Side-chain chemistry of a minibinder against an Enterococcus PTS EIIB protein

The site on this Enterococcus PTS EIIB type-3 domain-containing protein mixes nonpolar methionine, proline and leucine side chains with tyrosines, acidic groups and a lysine. A binder must cover the nonpolar surface without leaving nearby charges deprived of both water and partners. All structures and outcomes here are computed rather than measured, so every effect on binding is a prediction.

Target sequence: MKKELVLGNDQMKEKQIIVFGVTSMSTDSTLYTNLLVTKMNNFAKKQHLLVHVDMQSISKLEQFAKTADVILLSPELSSMKETIIKEYPTKIIEVIDMKDYGLLNAENILKKFLITKLEKK

Starting binder, 65 residues: MSKIEKRNRLFARFFRVFRKYAEKFGEDGETIEIFEKLFRKIERFEDAVEEEIERELDEHEREIQ

Predicted starting complex, target first:
């Protein structure tokens, strides 16, 4: 039997991924984040990955960051990465690549984290 | 309008144009590099370059037509 790498132990725990973006300034920014998150959840379901992806405004970082196993930042928030790492040193924090975000490459984003971050537990 | 709000509006427009352009003309390395350079200009936004950024976006939008 093949074990799923995200679930590779006796504890089946869904990983929570939150994508933070700039949503209050433009309907287009909210739309991009919603489309990306929808595609990420669809890919995870199709591949039987035990992850769930939500979106939130960066203005609500303090409210939602503690519930996340992975904090993903939209590319225009890249300058905040180091500050956020200092505030949440035990969380996985990454900036989504500009091309993956713009082109909605949800599979590529999840694969990068599966190989390097989520599999490290 | 503040610099932060102007910069965020440029990013929103940038991603809309980038996606439509790539859908029409493909995701080749030259296209990606062109838009990455424009993304970096927006990151470092100054009022003096706003008109240049908008002209580049206008040009790419016309090419989509």
């Amino acid at each position: 039997m093949k074990k799923e790498l995200v679930l590779g132990n006796d504890q089946m725990k869904e990983k929570q991924i939150i994508v933070f973006g700039v949503t209050s300034m433009s309907t287009d920014s909210t739309l991009y984040t919603n489309l990306l998150v929808t595609k990420m959840n669809n890919f995870a379901k199709k591949q039987h990955l035990l992850v769930h992806v939500d979106m939130q405004s960066i203005s609500k970082l303090e409210q939602f960051a503690k519930t996340a196993d992975v904090i993903l930042l939209s590319p225009e928030l890249s300058s905040m990465k180091e500050t956020i790492i200092k505030e949440y040193p035990t969380k996985i924090i990454e900036v989504i690549d500009m091309k993956d975000y713009g082109l909605l490459n949800a599979e590529n984003i999840l694969k990068k984290f599966l190989i390097t971050k989520l599999e490290k537990k | 309008m503040s610099k932060i709000e102007k910069r965020n509006r440029l990013f929103a427009r940038f991603f809309r144009v980038f996606r439509k352009y790539a859908e029409k003309f493909g995701e080749d390395g030259e296209t990606i590099e062109i838009f990455e350079k424009l993304f970096r200009k927006i990151e470092r936004f100054e009022d003096a370059v706003e008109e240049e950024i908008e002209r580049e976006l206008d040009e790419h939008e016309r090419e989509i037509q």

The binder initially meets the target through its first two helices. Its F14, F15, F18 and F39 gather around target M98, its F11 rests against target E76, and its R16 forms a salt bridge with target D28. Each step edits the running best, beginning with this design.

Step 1 introduces R16N+E36Q+F39V, which greatly harms predicted binding. The original residues supply the salt bridge to target D28 and contacts with target P75 and M98, whereas the variant cannot be placed reliably. Lost charge pairing or lost aromatic surface could be responsible, but the effects are not separable.

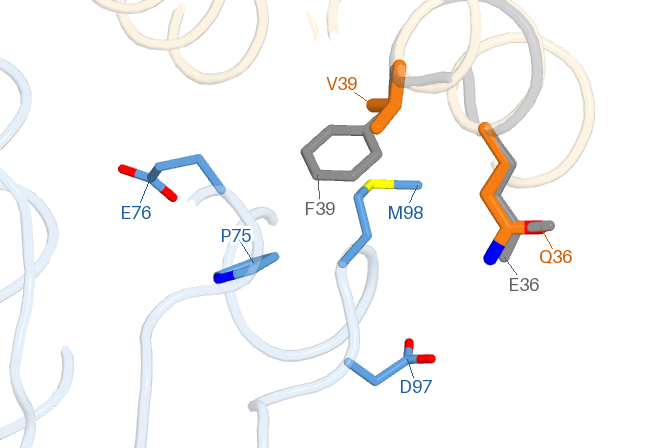
F39V and E36Q are overlaid on the earlier pose near target P75, E76, D97 and M98, with old side chains gray, new ones orange and target residues blue. These views use one predicted model apiece and draw its polar contacts as dashes; the text goes by what most predictions agree on, which may be fewer bonds.

Step 2 assesses I32M, and the variant is predicted to bind about as strongly as the running best. Both side chains lie against target K99, suggesting that either can cover its hydrocarbon stem. The binder retains isoleucine.

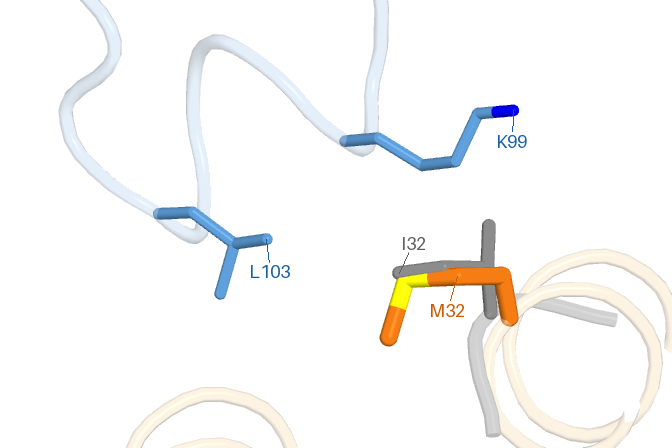
I32M is shown beside target K99 and L103.

Step 3, A22K: a worse binder in the prediction, and not retained. Alanine grazes target L103, while the lysine variant has no dependable bound arrangement. A long, charged side chain may be a poor neighbor for that leucine.

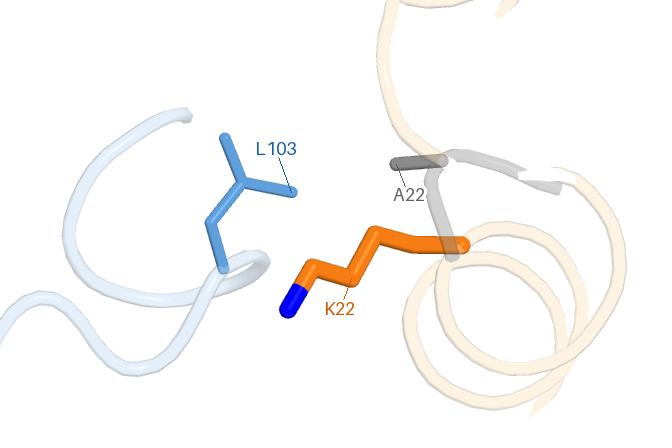
A22K is shown beside target L103.

Step 4 concerns E36Y, which helps predicted binding. Glutamate on the second helix contacts target M98; tyrosine keeps that contact, extends across target D97 and K99, and hydrogen-bonds to D97. The gain plausibly comes from replacing a negative charge near an aspartate with a broad ring bearing a hydrogen-bond donor. E36Y is carried forward.

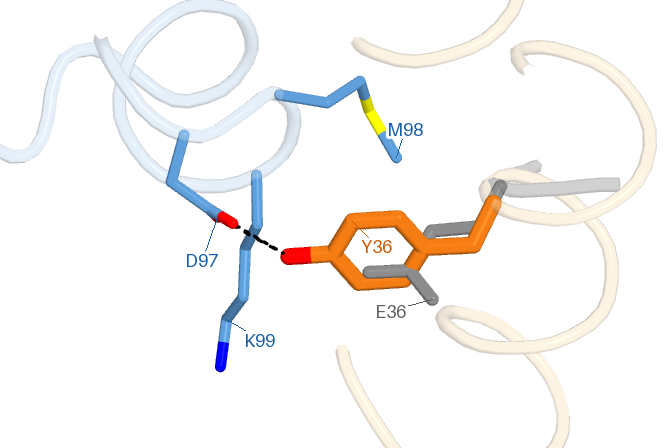
E36Y is shown with target D97, M98 and K99.

Step 5 assesses E43L, whose computed binding roughly matches the running best. A hydrogen bond to target S78 gives way to leucine contact with target E76, apparently an even exchange. The binder keeps E43 at this step.

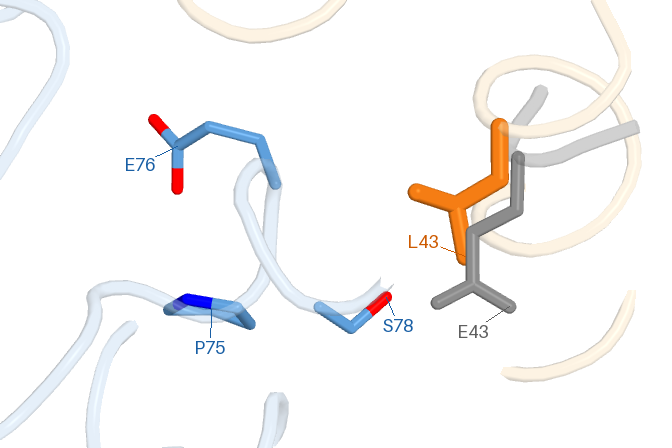
E43L is shown with target P75, E76 and S78.

Step 6, K6R+A22I: a better predicted binder, and the new running best. Binder position 6 has no persistent target contact with either residue. Isoleucine, like the alanine it replaces, meets target L103, and the binder's loop residue E27 gains a salt bridge to target K99. Fuller coverage of the leucine is a reasonable explanation, although neither edit is tested alone.

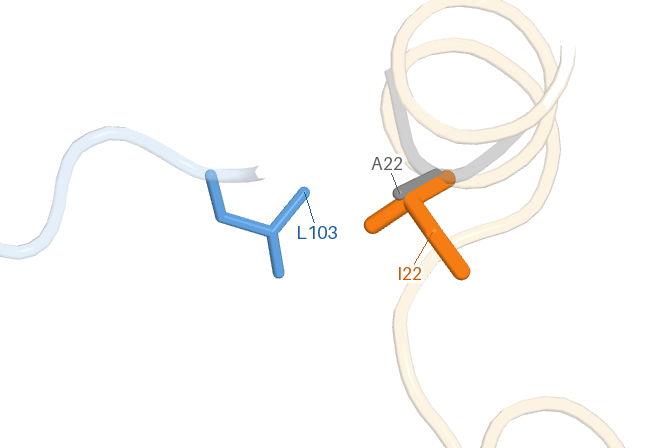
A22I is shown beside target L103.

Step 7 turns to F15L, which severely hurts modeled binding and is discarded. Phenylalanine on the first helix spans target P75, E76, M98, Y101 and G102, whereas leucine reaches only target Y32 and Y101. Binder F11 gains contact with target P75, but this evidently cannot replace the reach of the flat ring.

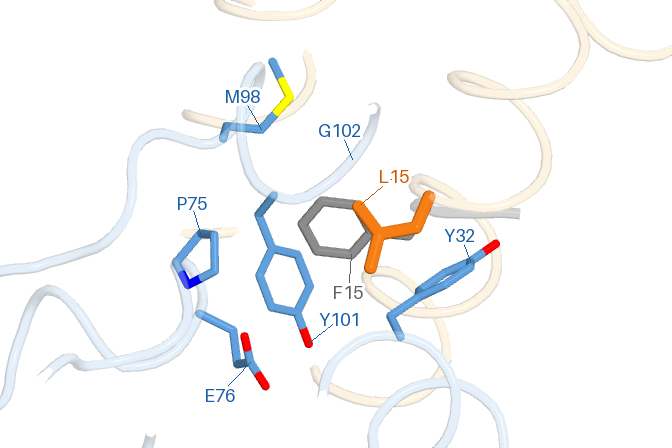
F15L is shown among target Y32, P75, E76, M98, Y101 and G102.

Step 8 assesses F11K, and the variant is expected to bind far less strongly than the running best. Phenylalanine lies against target E76, and with lysine the binder's placement becomes uncertain. Although lysine could in principle pair with glutamate, the ring's surface appears more useful here, and F11 stays.

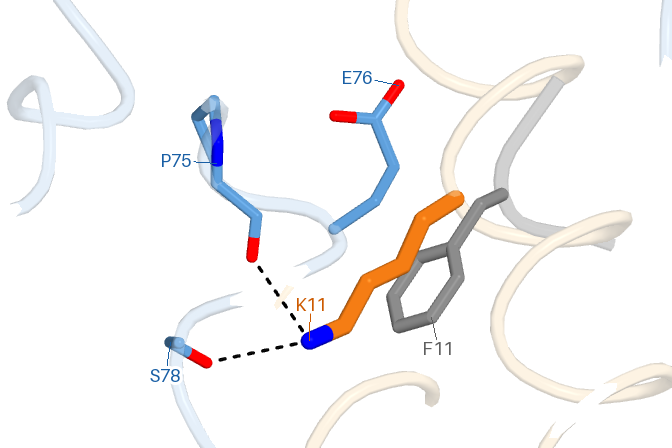
F11K is shown with target P75, E76 and S78.

Step 9, F11D+A12R+R16A: a much worse predicted binder, also discarded. No reliable complex emerges, so only the old contacts offer clues. The edits put an acid beside target E76, add bulk where alanine skims target S26 and S29, and remove the salt bridge to target D28. Any of these could contribute.

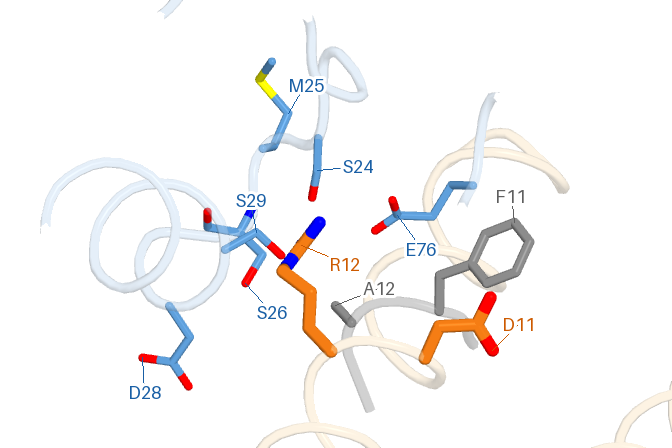
F11D and A12R are overlaid on the earlier pose near target S26, D28, S29 and E76.

Step 10 introduces R19S, which hurts predicted binding. Arginine lies along target Y32 and G102 and hydrogen-bonds to the G102 backbone. Serine only brushes these residues and target L103, probably because it is too short to bridge the gap. The binder keeps R19.

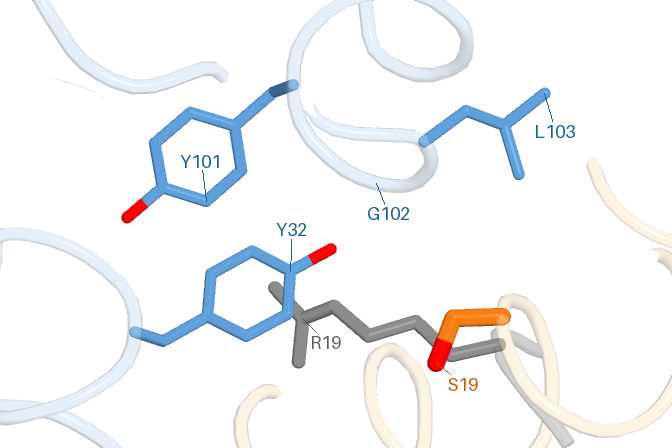
R19S is shown with target Y32, Y101, G102 and L103.

Step 11 assesses F18Y, whose computed binding falls far below the running best. Phenylalanine sits among target M98, K99, G102 and L103, while the tyrosine variant has no well-defined position on the target. The added hydroxyl may crowd this spot or be buried without a partner. F18 is retained.

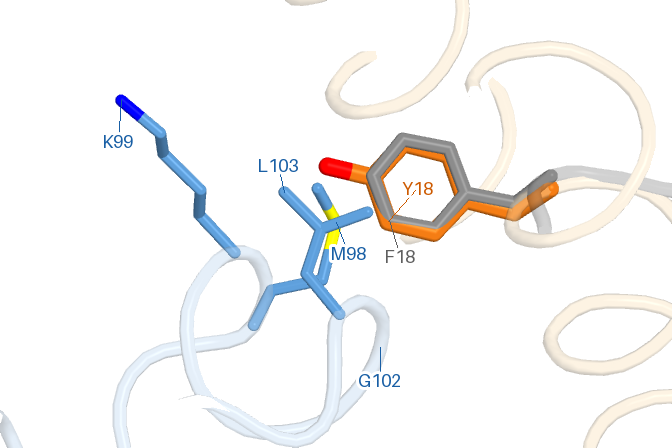
F18Y is shown among target M98, K99, G102 and L103.

Step 12, E30D: essentially no change in predicted binding. Neither acid makes lasting contact with the target from this second-helix position, and shortening the side chain preserves its charge. The edit is not adopted.

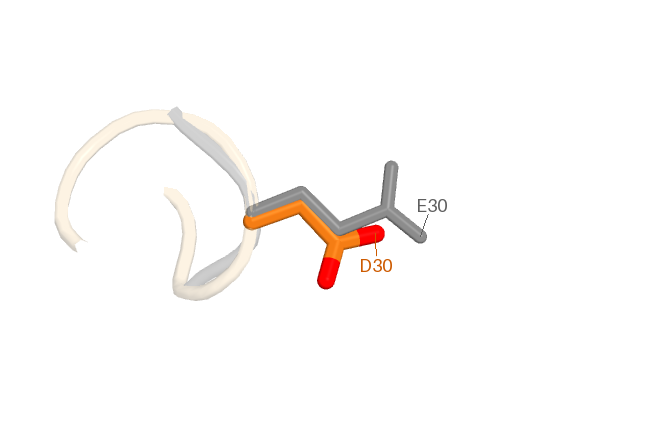
E30D is shown with no target residue close enough to draw.

Step 13 concerns F39K, which sharply weakens modeled binding and is dropped. The ring covers target P75 and M98, and the lysine variant cannot be positioned with confidence. This nonpolar patch seems to need a large hydrophobic partner, a reading also consistent with the loss in step 1, which includes valine here.

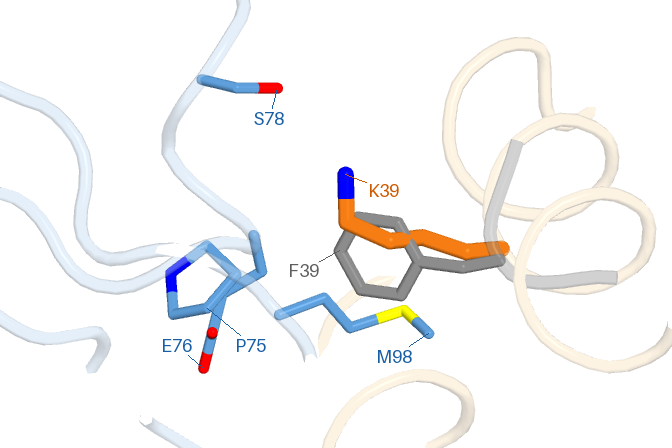
F39K is shown with target P75, E76, S78 and M98.

Step 14 assesses E43L+A48S+H60F, and the variant is predicted to bind more strongly than the running best. Leucine again trades the hydrogen bond to target S78 for contact with target E76, which binder F39 now also touches. Positions 48 and 60, on the binder's third helix, have no consistent target contact before or after. Since E43L alone makes little difference in the earlier design, the contacts do not settle the source of the gain. All three edits are carried forward.

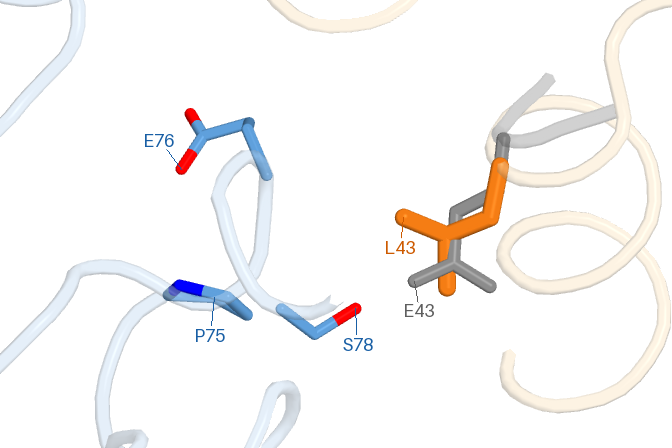
E43L is shown near target P75, E76 and S78.

Step 15, I32W+Y36H: a far worse binder by prediction, and not kept. Tryptophan preserves contact with target K99, but histidine loses the hydrogen bond and contact with target D97 and scarcely reaches target M98. Elsewhere, binder F15 gains target P75, while binder R19 no longer rests against target G102. Losing tyrosine is a likely contributor, though the bulk of tryptophan may also shift the interface.

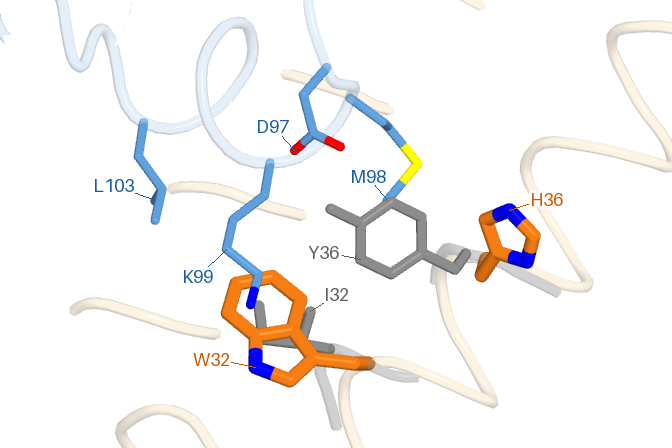
Y36H and I32W are shown with target D97, M98, K99 and L103.

Step 16 turns to I22V, which leaves predicted binding about the same. Both branched side chains meet target L103, so the extra carbon of isoleucine appears to matter little. The running best retains I22.

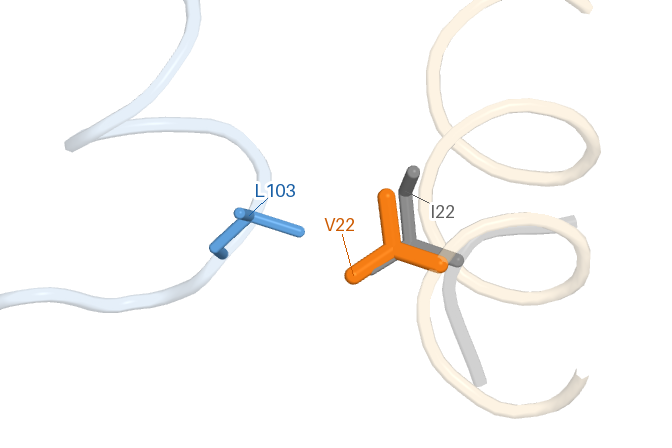
I22V is shown beside target L103.

Step 17 assesses M1W+F11Y+F18V, and the variant is expected to bind much less strongly than the running best, which stands. Its bound geometry is unresolved. Binder M1 has no regular target contact, whereas the other edits add a hydroxyl near target E76 and remove the ring facing target M98, K99, G102 and L103. Those two are the likelier causes, but neither is isolated.

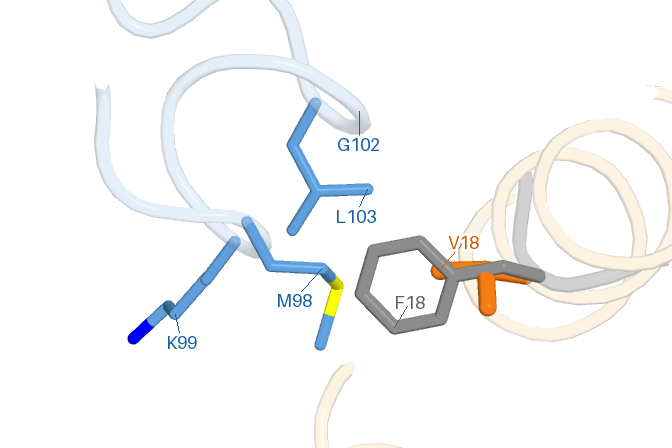
F18V is overlaid on the earlier pose among target M98, K99, G102 and L103.

Step 18, F11M+F18L+E27N: a much poorer predicted binder, set aside without a trustworthy model of its contacts. Methionine and leucine remain nonpolar but may not reproduce the fit of the rings against target E76 and around target M98. Asparagine also lacks the charge for the salt bridge to target K99, so the loss cannot be assigned to shape alone.

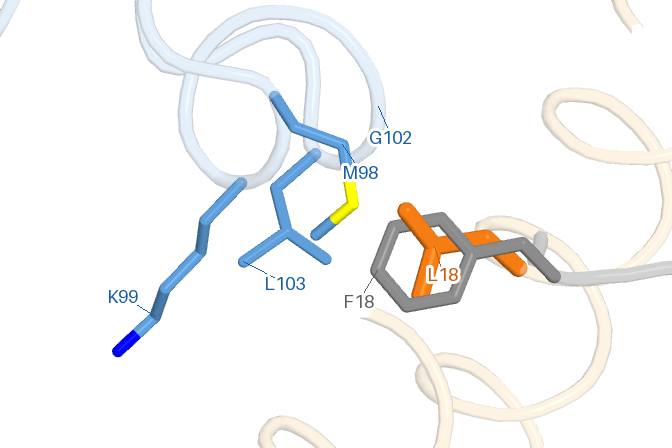
F18L is shown among target M98, K99, G102 and L103.

Step 19 introduces Y36N+L43K, which hurts computed binding and is not adopted. Asparagine touches target M98 but loses target D97, while lysine exchanges contact with target E76 for a hydrogen bond to target S78. Added contacts of binder F15 with target Y32 and binder E27 with target K99 do not compensate. The result fits a role for tyrosine's reach, although both edits may matter.

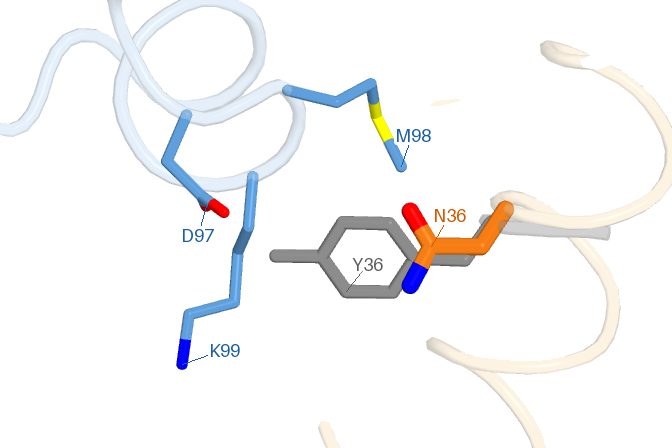
Y36N is shown with target D97, M98 and K99.

The best design overall is that of step 14, carrying K6R+A22I+E36Y+E43L+A48S+H60F. It is predicted to bind far better than the starting design, and its interface is modeled with confidence.

Final sequence: MSKIERRNRLFARFFRVFRKYIEKFGEDGETIEIFYKLFRKILRFEDSVEEEIERELDEFEREIQ

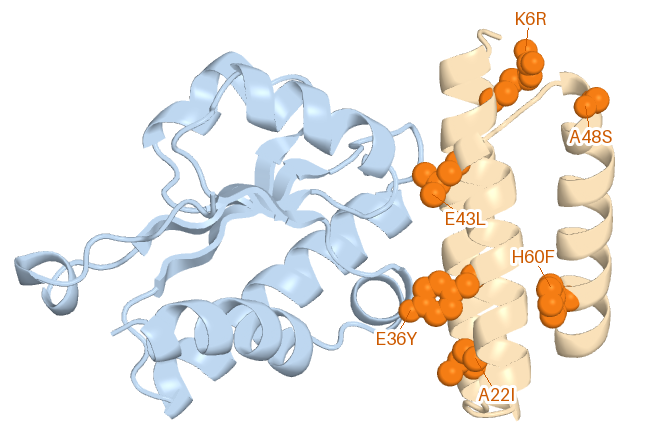
The final complex is shown with the target pale blue, the binder pale orange and side chains that differ from the start as orange spheres.

For this target, the predictions favor a core of phenylalanines at binder positions 11, 15, 18 and 39, covering target P75, E76 and the surface from M98 to L103. Binder F14 also touches target M98 but is untested. Around this core, they favor a tyrosine at position 36 that hydrogen-bonds to target D97 and an arginine at position 19 that reaches the backbone of target G102. Isoleucine or valine suits position 22 against target L103, and isoleucine or methionine suits position 32 against target K99, which also pairs with binder E27. Position 43 accepts glutamate or leucine, and the separate value of the edits at positions 6, 48 and 60 is unknown.

The predictions disfavor lysine at binder positions 11, 22 and 39, shortening F15 to leucine or R19 to serine, and even adding a hydroxyl to F18. They favor keeping the closely fitted rings intact and placing polar groups at the edge of the interface, where they can reach a specific partner.